Minibinder variants against a NadR/Ttd14 AAA domain-containing protein from Opitutae

Target sequence: MPNPLIKVRRIVFLGAECTGKSTIARAVAEHFGEPCSNEYVRQHVEQLDRPLDESDLEPIAQGQIRLEDDAYAKAARYVFHDTNLLSTILYAEQYFNTSIHWVDERFHSRIYDRYYFCQPDIPWKADPGQRVSPQERERLHKQFESILERFRIPYITLKGSPEKRLNTVLETLT

Starting minibinder, 68 residues: GLTKEEKLERIRKVAKILEKEFGYLEKLEEKAGEKQTFIKYYSEKDNLILIISYNNGFVFFFIKPKKQ

The predicted pose of the binder on its target:
Amino acid sequence: MPNPLIKVRRIVFLGAECTGKSTIARAVAEHFGEPCSNEYVRQHVEQLDRPLDESDLEPIAQGQIRLEDDAYAKAARYVFHDTNLLSTILYAEQYFNTSIHWVDERFHSRIYDRYYFCQPDIPWKADPGQRVSPQERERLHKQFESILERFRIPYITLKGSPEKRLNTVLETLT
Amino acid sequence: GLTKEEKLERIRKVAKILEKEFGYLEKLEEKAGEKQTFIKYYSEKDNLILIISYNNGFVFFFIKPKKQ
């Protein structure tokens, strides 16, 4: 368990698929020697032989929270999150025209200390667990932008090479 | 709203675009229901399954390795 006198800072990486979000999250976590929680929906879709539907939203939210909690328990000073419940809220709205009250409440009740937002400036490519088409990547990027603004969440943009993105995080996190 | 066939046609158009990345997409299964409309494809080039669906005005998909 973390030392209770030291607040572990929660650092979130957001972005549409194929924006290098997971790559930068892991690279930063490795740099600090701190844990990183993965994007749970990738695990969830591996078990499906059908499209996602509304019934998947709650298990996905629960799984994401579990990954965050497991990573947090191992953290000394930072925990890095490859997405959080904001993605689940966005997908519920955009793809299913719904919202889940406890998910919304849980997202707003947890304090995340910093958000980094990955730009779609790298080529789209296929990847297992991917859930959006090339056409939808740009649209989803704009929807992430919109929800961040609506929720008044400050964020720092990540763009460019993996090294440039890492340097941006290192320069702005301290 | 769209008819079932119109939803399927939207999926097929996206599949055609994705053939640039995945090569020929062989249809394995097609379902047009009230809750879900999707087509499952196989990409021999990459040995991947693509499930492409229409929901709430959007076409989306996920990719998984072929199990075998």
């Amino acid at each position: 368990m973390p030392n209770p006198l030291i607040k572990v800072r929660r650092i979130v990486f957001l972005g549409a698929e194929c924006t290098g979000k997971s790559t930068i999250a892991r690279a930063v976590a490795e740099h600090f020697g701190e844990p990183c929680s993965n994007e749970y929906v990738r695990q969830h879709v591996e078990q499906l032989d059908r499209p996602l539907d509304e019934s998947d939203l709650e298990p996905i939210a629960q799984g994401q929270i579990r990954l965050e909690d497991d990573a947090y328990a191992k953290a000394a000073r930072y925990v890095f999150h490859d997405t959080n419940l904001l993605s689940t809220i966005l997908y519920a709205e955009q793809y299913f025209n719904t919202s889940i009250h406890w998910v919304d409440e849980r997202f707003h009740s947890r304090i995340y200390d910093r958000y980094y937002f990955c730009q779609p400036d790298i080529p789209w490519k296929a990847d297992p667990g991917q859930r959006v088409s090339p056409q939808e990547r740009e649209r989803l990027h704009k929807q992430f932008e919109s929800i961040l603004e609506r929720f008044r969440i400050p964020y720092i943009t990540l763009k460019g090479s993996p090294e440039k993105r890492l340097n941006t995080v290192l320069e702005t996190l301290t | 709203g769209l008819t079932k066939e119109e939803k399927l046609e939207r999926i097929r158009k996206v599949a055609k675009i994705l053939e640039k990345e995945f090569g020929y997409l062989e249809k394995l299964e097609e379902k047009a229901g009230e809750k879900q409309t999707f087509i499952k494809y196989y990409s021999e080039k990459d040995n991947l399954i693509l499930i492409i669906s229409y929901n709430n005005g959007f076409v989306f998909f996920f990719i998984k390795p072929k199990k075998q």

All structures and effects on binding described here were predicted by computation, and none was measured in the laboratory.

The site on the NadR/Ttd14 protein had three parts. Target residues Val45 to Asp53 formed one, with several binder side chains gathered around the target's Pro51. The second was the target loop from Trp124 to Ser133, which paired with the binder's fourth strand through backbone hydrogen bonds and also met its first helix. The third was a helical surface, including target Gln94, Tyr95, Glu136 and Arg139, that faced the beginning of the fourth strand. Each variant was made from and compared with the reference, the best design up to that point. Mutations always refer to the binder.

1. Phe38Tyr/Phe61Tyr ranked about level with the starting design, which remained the reference. Tyr38, on the second strand, rested on target Pro51 as phenylalanine had. Tyr61, on the fourth, kept its contacts with target Trp124, Val132 and Ser133 and added a hydrogen bond to the Val132 backbone. The hydroxyls seemed to fit without adding anything useful.

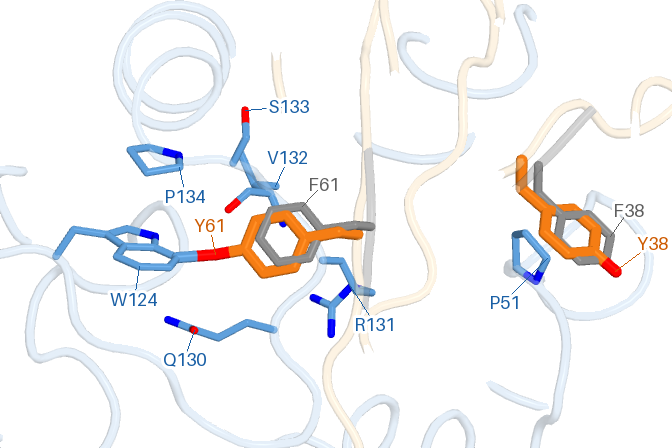
Phe38Tyr and Phe61Tyr, with old side chains in gray, new ones in orange and target residues, including Pro51, Trp124 and Val132, in blue. Here and below, any dashes link polar atoms that lie close in one sampled model; some don't hold up in repeat predictions, and the text doesn't count them.

2. Ser53Ile/Ile63His ranked lower and was dropped. In the reference, Ser53 on the third strand touched target Pro51. Ile63 on the fourth lay against target Ala126, Asp127 and Pro128, its backbone paired with Gly129 and Gln130. The variant could not be placed reliably on the target, so its contacts were unknown and neither mutation could be singled out.

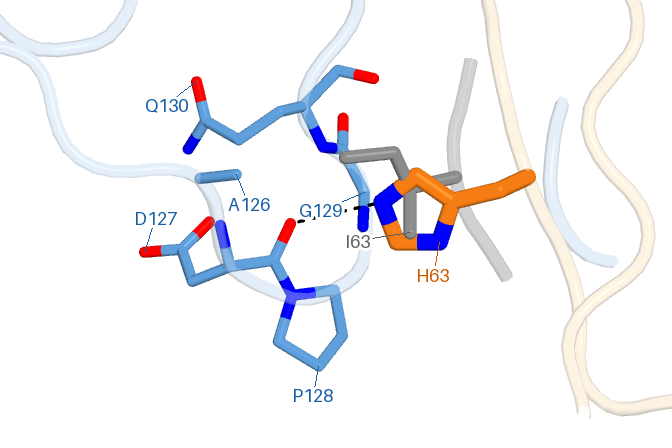
Ile63His beside the target loop from Ala126 to Gln130.

3. With Gln36Glu/Phe38Tyr, computed binding went down. Gln36, in a binder loop, had hydrogen bonded to the backbone of target Pro51, but the variant gave no dependable pose for comparison. Since Tyr38 had been tolerated in variant 1, Glu36 was the likelier cause. A carboxylate cannot donate a hydrogen bond as an amide does, and it may also have been repelled by target Asp53.

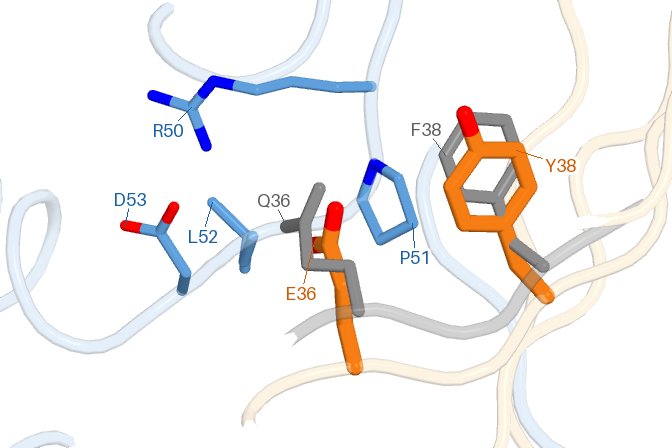
Gln36Glu and Phe38Tyr with target Arg50, Pro51, Leu52 and Asp53.

4. Phe22Tyr/Phe62Tyr left predicted affinity essentially unchanged and was not kept. Tyr22, in the first helix, stayed on target Ala126 and gained a hydrogen bond to its backbone. Tyr62, on the fourth strand, still met target Val45 but exchanged Pro51 and Arg131 for Gln130. The effects may each have been small, or they may have cancelled.

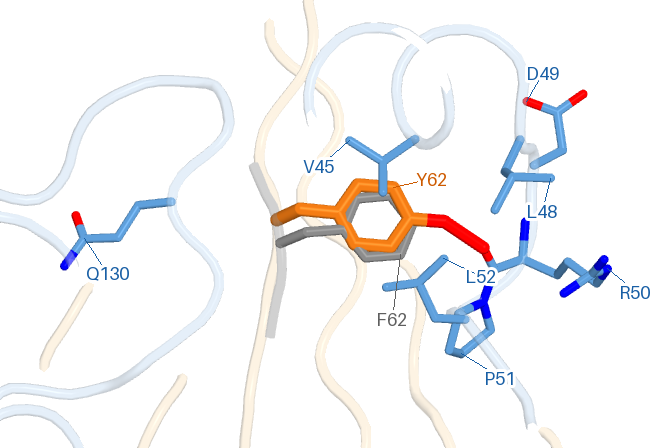
Phe62Tyr among target Val45, Pro51, Leu52 and Gln130.

5. Phe62Tyr/Ile63His was predicted to bind far more weakly. The original pair had bridged the target's Pro51 region and its long loop, whereas the variant had no trustworthy placement. Both variants containing His63 had now lost ground, while Tyr62 had been tolerated in variant 4. This suggested that a polar ring was a poor substitute for an aliphatic side chain beside target Pro128, although His63 was never tested alone.

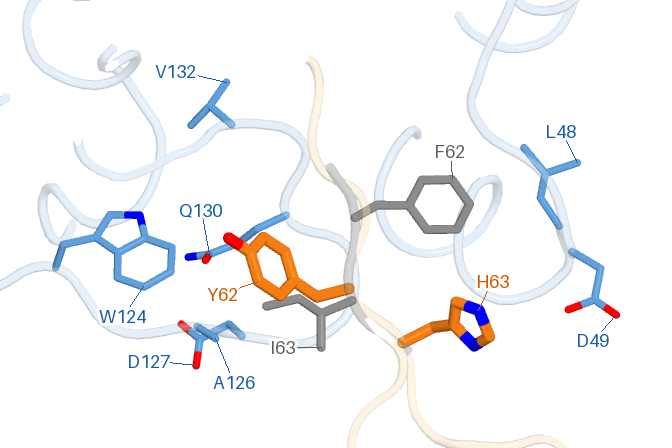
Phe62Tyr and Ile63His with target Leu48, Asp49, Trp124, Ala126 and Gln130.

6. Asn55Ser made no appreciable difference to computed binding, and the starting design stayed the reference. At the end of the third strand, serine preserved the hydrogen bond to the backbone of target Tyr95 but no longer reached Phe96. That contact appeared dispensable.

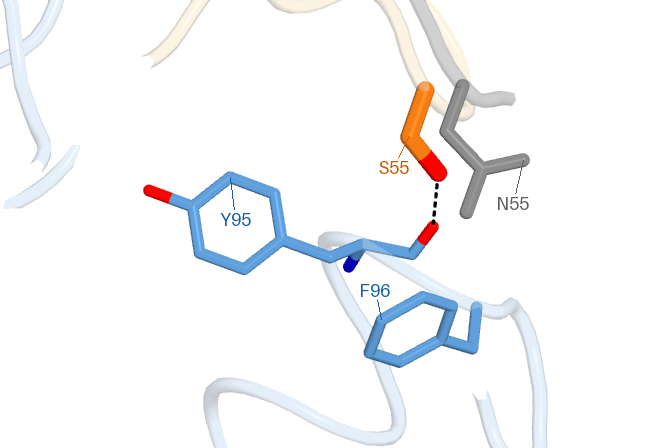
Asn55Ser next to target Tyr95 and Phe96.

7. Phe60Met/Phe62Gln was predicted to bind more tightly and became the reference. Met60 retained the contact with target Tyr95 and also reached Leu52. Gln62 still lay against target Val45 and Pro51, and it formed hydrogen bonds to the backbone of Arg50 and Leu52, which a phenyl ring cannot do. Further along the fourth strand, Lys64 gained a salt bridge with target Asp49. A flexible hydrophobic chain and an amide that satisfied exposed backbone could both have helped, and their contributions were not separated.

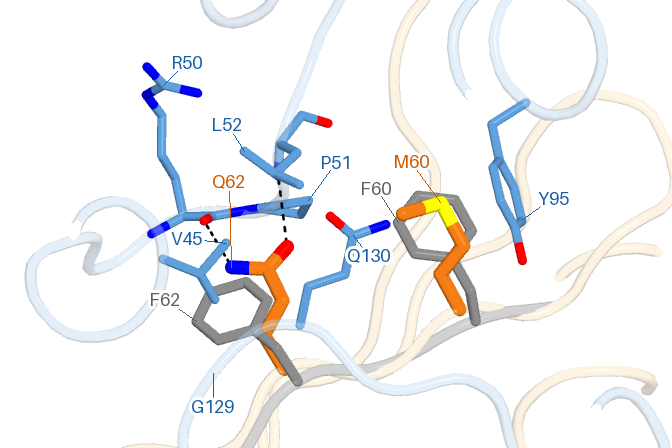
Phe60Met and Phe62Gln with target Val45, Arg50, Pro51, Leu52 and Tyr95.

8. Phe22Arg ranked alongside the new reference and was not adopted. Arginine leaned on target Ala126 just as phenylalanine had, and it formed no salt bridge. This helix position apparently did not require an aromatic ring.

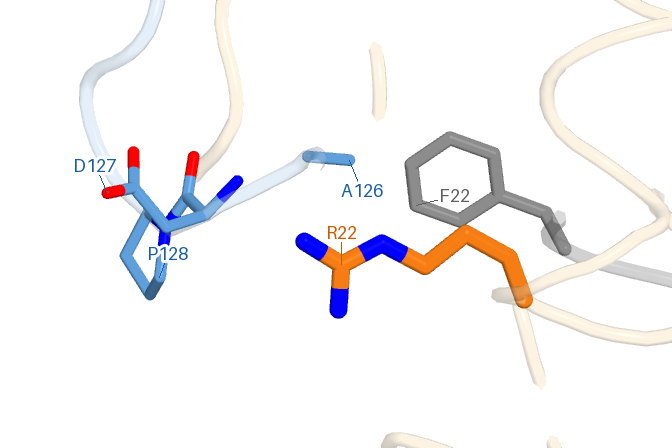
Phe22Arg near target Ala126, Asp127 and Pro128.

9. Computed binding held steady with Ser53Met, so serine was retained. The longer side chain touched the same target residue, Pro51, and found no new partner. Small shifts elsewhere went both ways: the backbone of binder Gly57 gained a hydrogen bond to target Arg139, while binder Gln36 lost its bond to the target's Pro51 backbone.

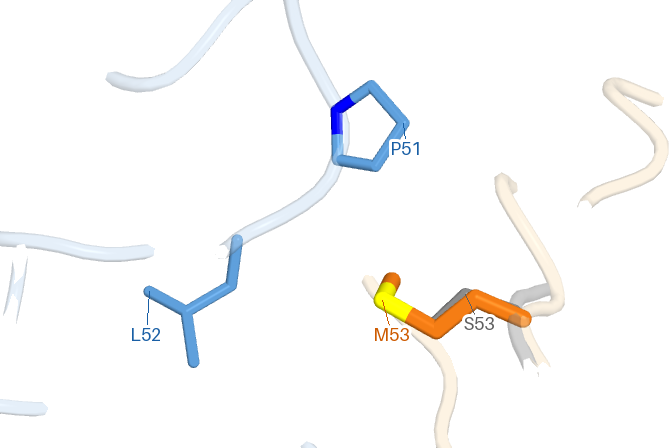
Ser53Met beside target Pro51 and Leu52.

10. Phe58Trp was expected to enhance affinity greatly and was carried forward. At the beginning of the fourth strand, phenylalanine had sat against target Gln94, Tyr95, Glu136 and Arg139. Tryptophan kept these contacts, extended to Leu140 and Gln143, and hydrogen bonded with Gln94, including its backbone. The backbone of binder Gly57 also bonded to target Arg139. The larger indole probably filled the space between the target helices better, while offering an NH donor that phenylalanine lacks.

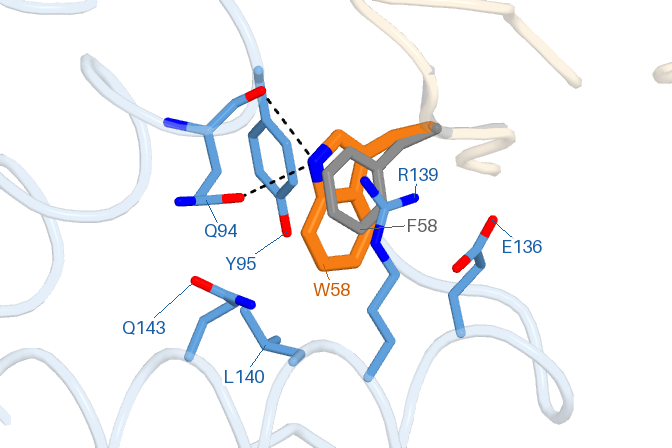
Phe58Trp among target Gln94, Tyr95, Glu136, Arg139, Leu140 and Gln143.

11. Ile63Val had little effect on predicted binding, and the reference kept isoleucine. The shorter valine gave up packing against target Ala126, Asp127 and Gln130, but held on to Pro128 and the backbone pairing with Gly129. Both residues are beta-branched and favor strands, which may explain why valine was tolerated where the histidine variants were not.

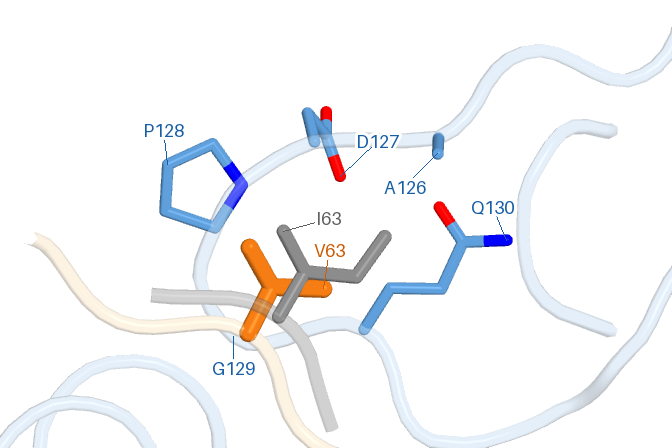
Ile63Val along target residues Ala126 to Gln130.

12. Phe38Asp/Gln62Asp was less likely to bind, by the model, and was set aside. Asp38 still touched target Pro51, but Asp62 kept only Val45 and lost the hydrogen bonds to the Arg50 and Leu52 backbone. The salt bridge from binder Lys64 to target Asp49 also disappeared. Aspartate is shorter than glutamine and lacks its donor group, and added negative charge plausibly suited the surroundings of target Asp49 and Asp53 poorly. Either mutation could have contributed.

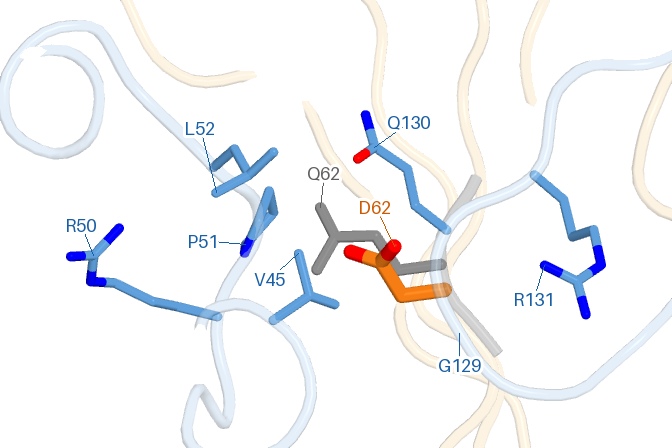
Gln62Asp with target Val45, Arg50, Pro51 and Leu52.

13. Ser53Met/Val59Arg ranked far lower than the reference. The backbone of Val59, on the fourth strand, had hydrogen bonded to target Glu136. Arg59 instead lay against target Tyr95 and Val132, and the binder docked differently. Met53 still met target Pro51 and had been neutral in variant 9, so the long, charged arginine was the more probable source of the disruption.

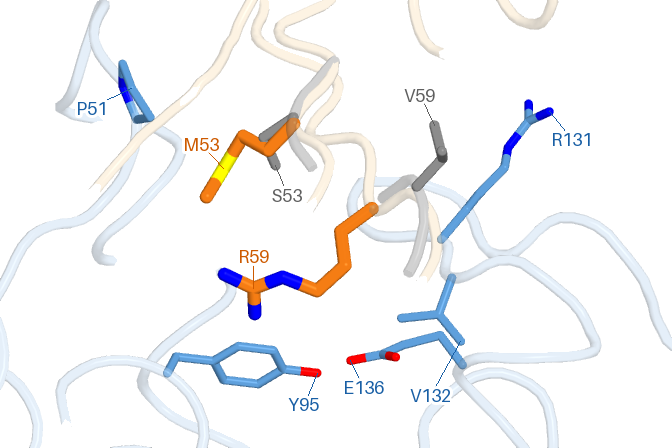
Ser53Met and Val59Arg with target Pro51, Tyr95, Val132 and Glu136, the old binder superimposed on the new pose.

14. Computed binding fell sharply with Trp58Ile, and tryptophan stayed. Isoleucine touched only target Tyr95, losing the hydrogen bonds to Gln94 and the rest of the helical surface. Its neighbors Gly57 and Val59 also lost their backbone bonds to target Arg139 and Glu136. Together with variant 10, this implied that the position depended on a large, flat ring and that hydrophobicity alone was insufficient.

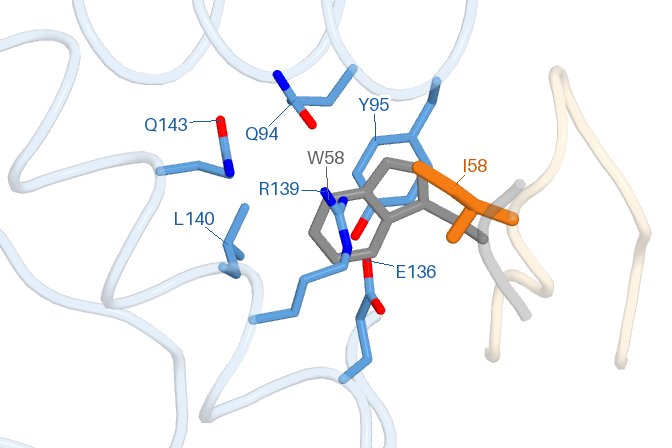
Trp58Ile facing target Gln94, Tyr95, Glu136, Arg139, Leu140 and Gln143.

15. Phe38Met ranked about the same as the reference and did not replace it. Methionine took over the contact with target Pro51, suggesting that a nonaromatic hydrophobic chain could serve here. Hydrogen bonds from binder Gln36, Lys40 and Ile63 to the target backbone dropped out at no evident cost.

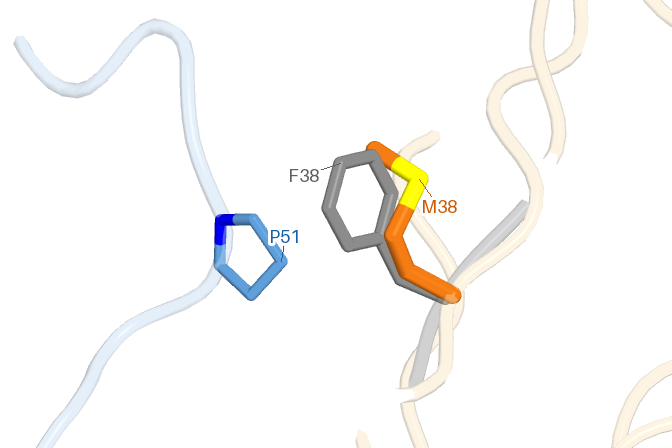
Phe38Met against target Pro51.

16. Glu21Gln/Phe61Ala ranked higher and became the reference. Glu21, in the first helix, had made no consistent contact in the previous reference, whereas Gln21 met target Lys125 and Ala126 and hydrogen bonded to the Ala126 backbone. Ala61 lost the ring's contacts with target Trp124, Gln130, Val132 and Ser133 but preserved the backbone pairing with Arg131. Nearby, the backbone of binder Val59 gained a bond to target Ser133. The neutral amide may have suited the loop better, or removing the ring may have let the strand settle against it. Neither mutation was tested alone.

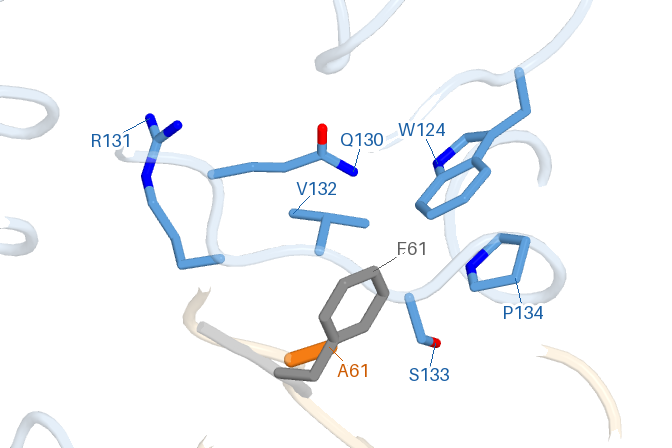
Phe61Ala with target Trp124 and residues Gln130 to Pro134.

17. Ala61Thr was expected to leave affinity much as it was, so alanine remained. Threonine maintained the backbone pairing with target Arg131 and added a hydrogen bond to Ser133, while binder Gln36 lost its bond to the target's Pro51 backbone. As in variant 1, an extra hydrogen bond from position 61 brought no net gain.

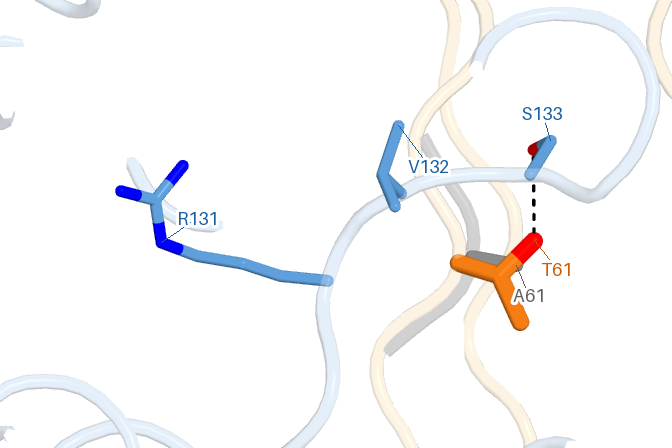
Ala61Thr beside target Arg131, Val132 and Ser133.

The best design was variant 16, which carried Glu21Gln/Phe58Trp/Phe60Met/Phe61Ala/Phe62Gln relative to the start. It ranked far higher than the starting design, and its interface was modelled with confidence.

Final sequence: GLTKEEKLERIRKVAKILEKQFGYLEKLEEKAGEKQTFIKYYSEKDNLILIISYNNGWVMAQIKPKKQ

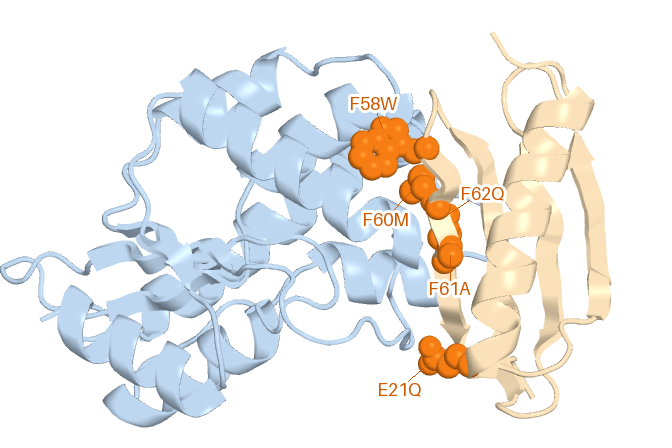
The final complex, with the target in pale blue, the binder in pale orange and side chains that differ from the start as orange spheres.

Overall, the predictions favored a binder whose fourth strand paired with the backbone of target Gly129 to Arg131 and was anchored on either side. The clearest preference was for tryptophan at binder position 58, spanning the target helices and hydrogen bonding to Gln94. Met60 and Gln62 were favored as a pair, one supplying flexible packing against target Leu52 and Tyr95, the other an amide for the backbone around Pro51. So were Gln21, beside target Ala126, and a small residue at 61, where the backbone pairing persisted with every side chain tried. Binder position 63 suited isoleucine or valine, position 38 accepted an aromatic ring or methionine over target Pro51, and positions 22, 53 and 55 allowed some variation without benefit.

The predictions argued most directly against replacing the ring at binder position 58 with a smaller aliphatic side chain. With less certainty, because these came in paired mutations, they also disfavored arginine at 59, histidine at 63, and acidic residues at 36, 38 or 62 facing the target's Pro51 loop.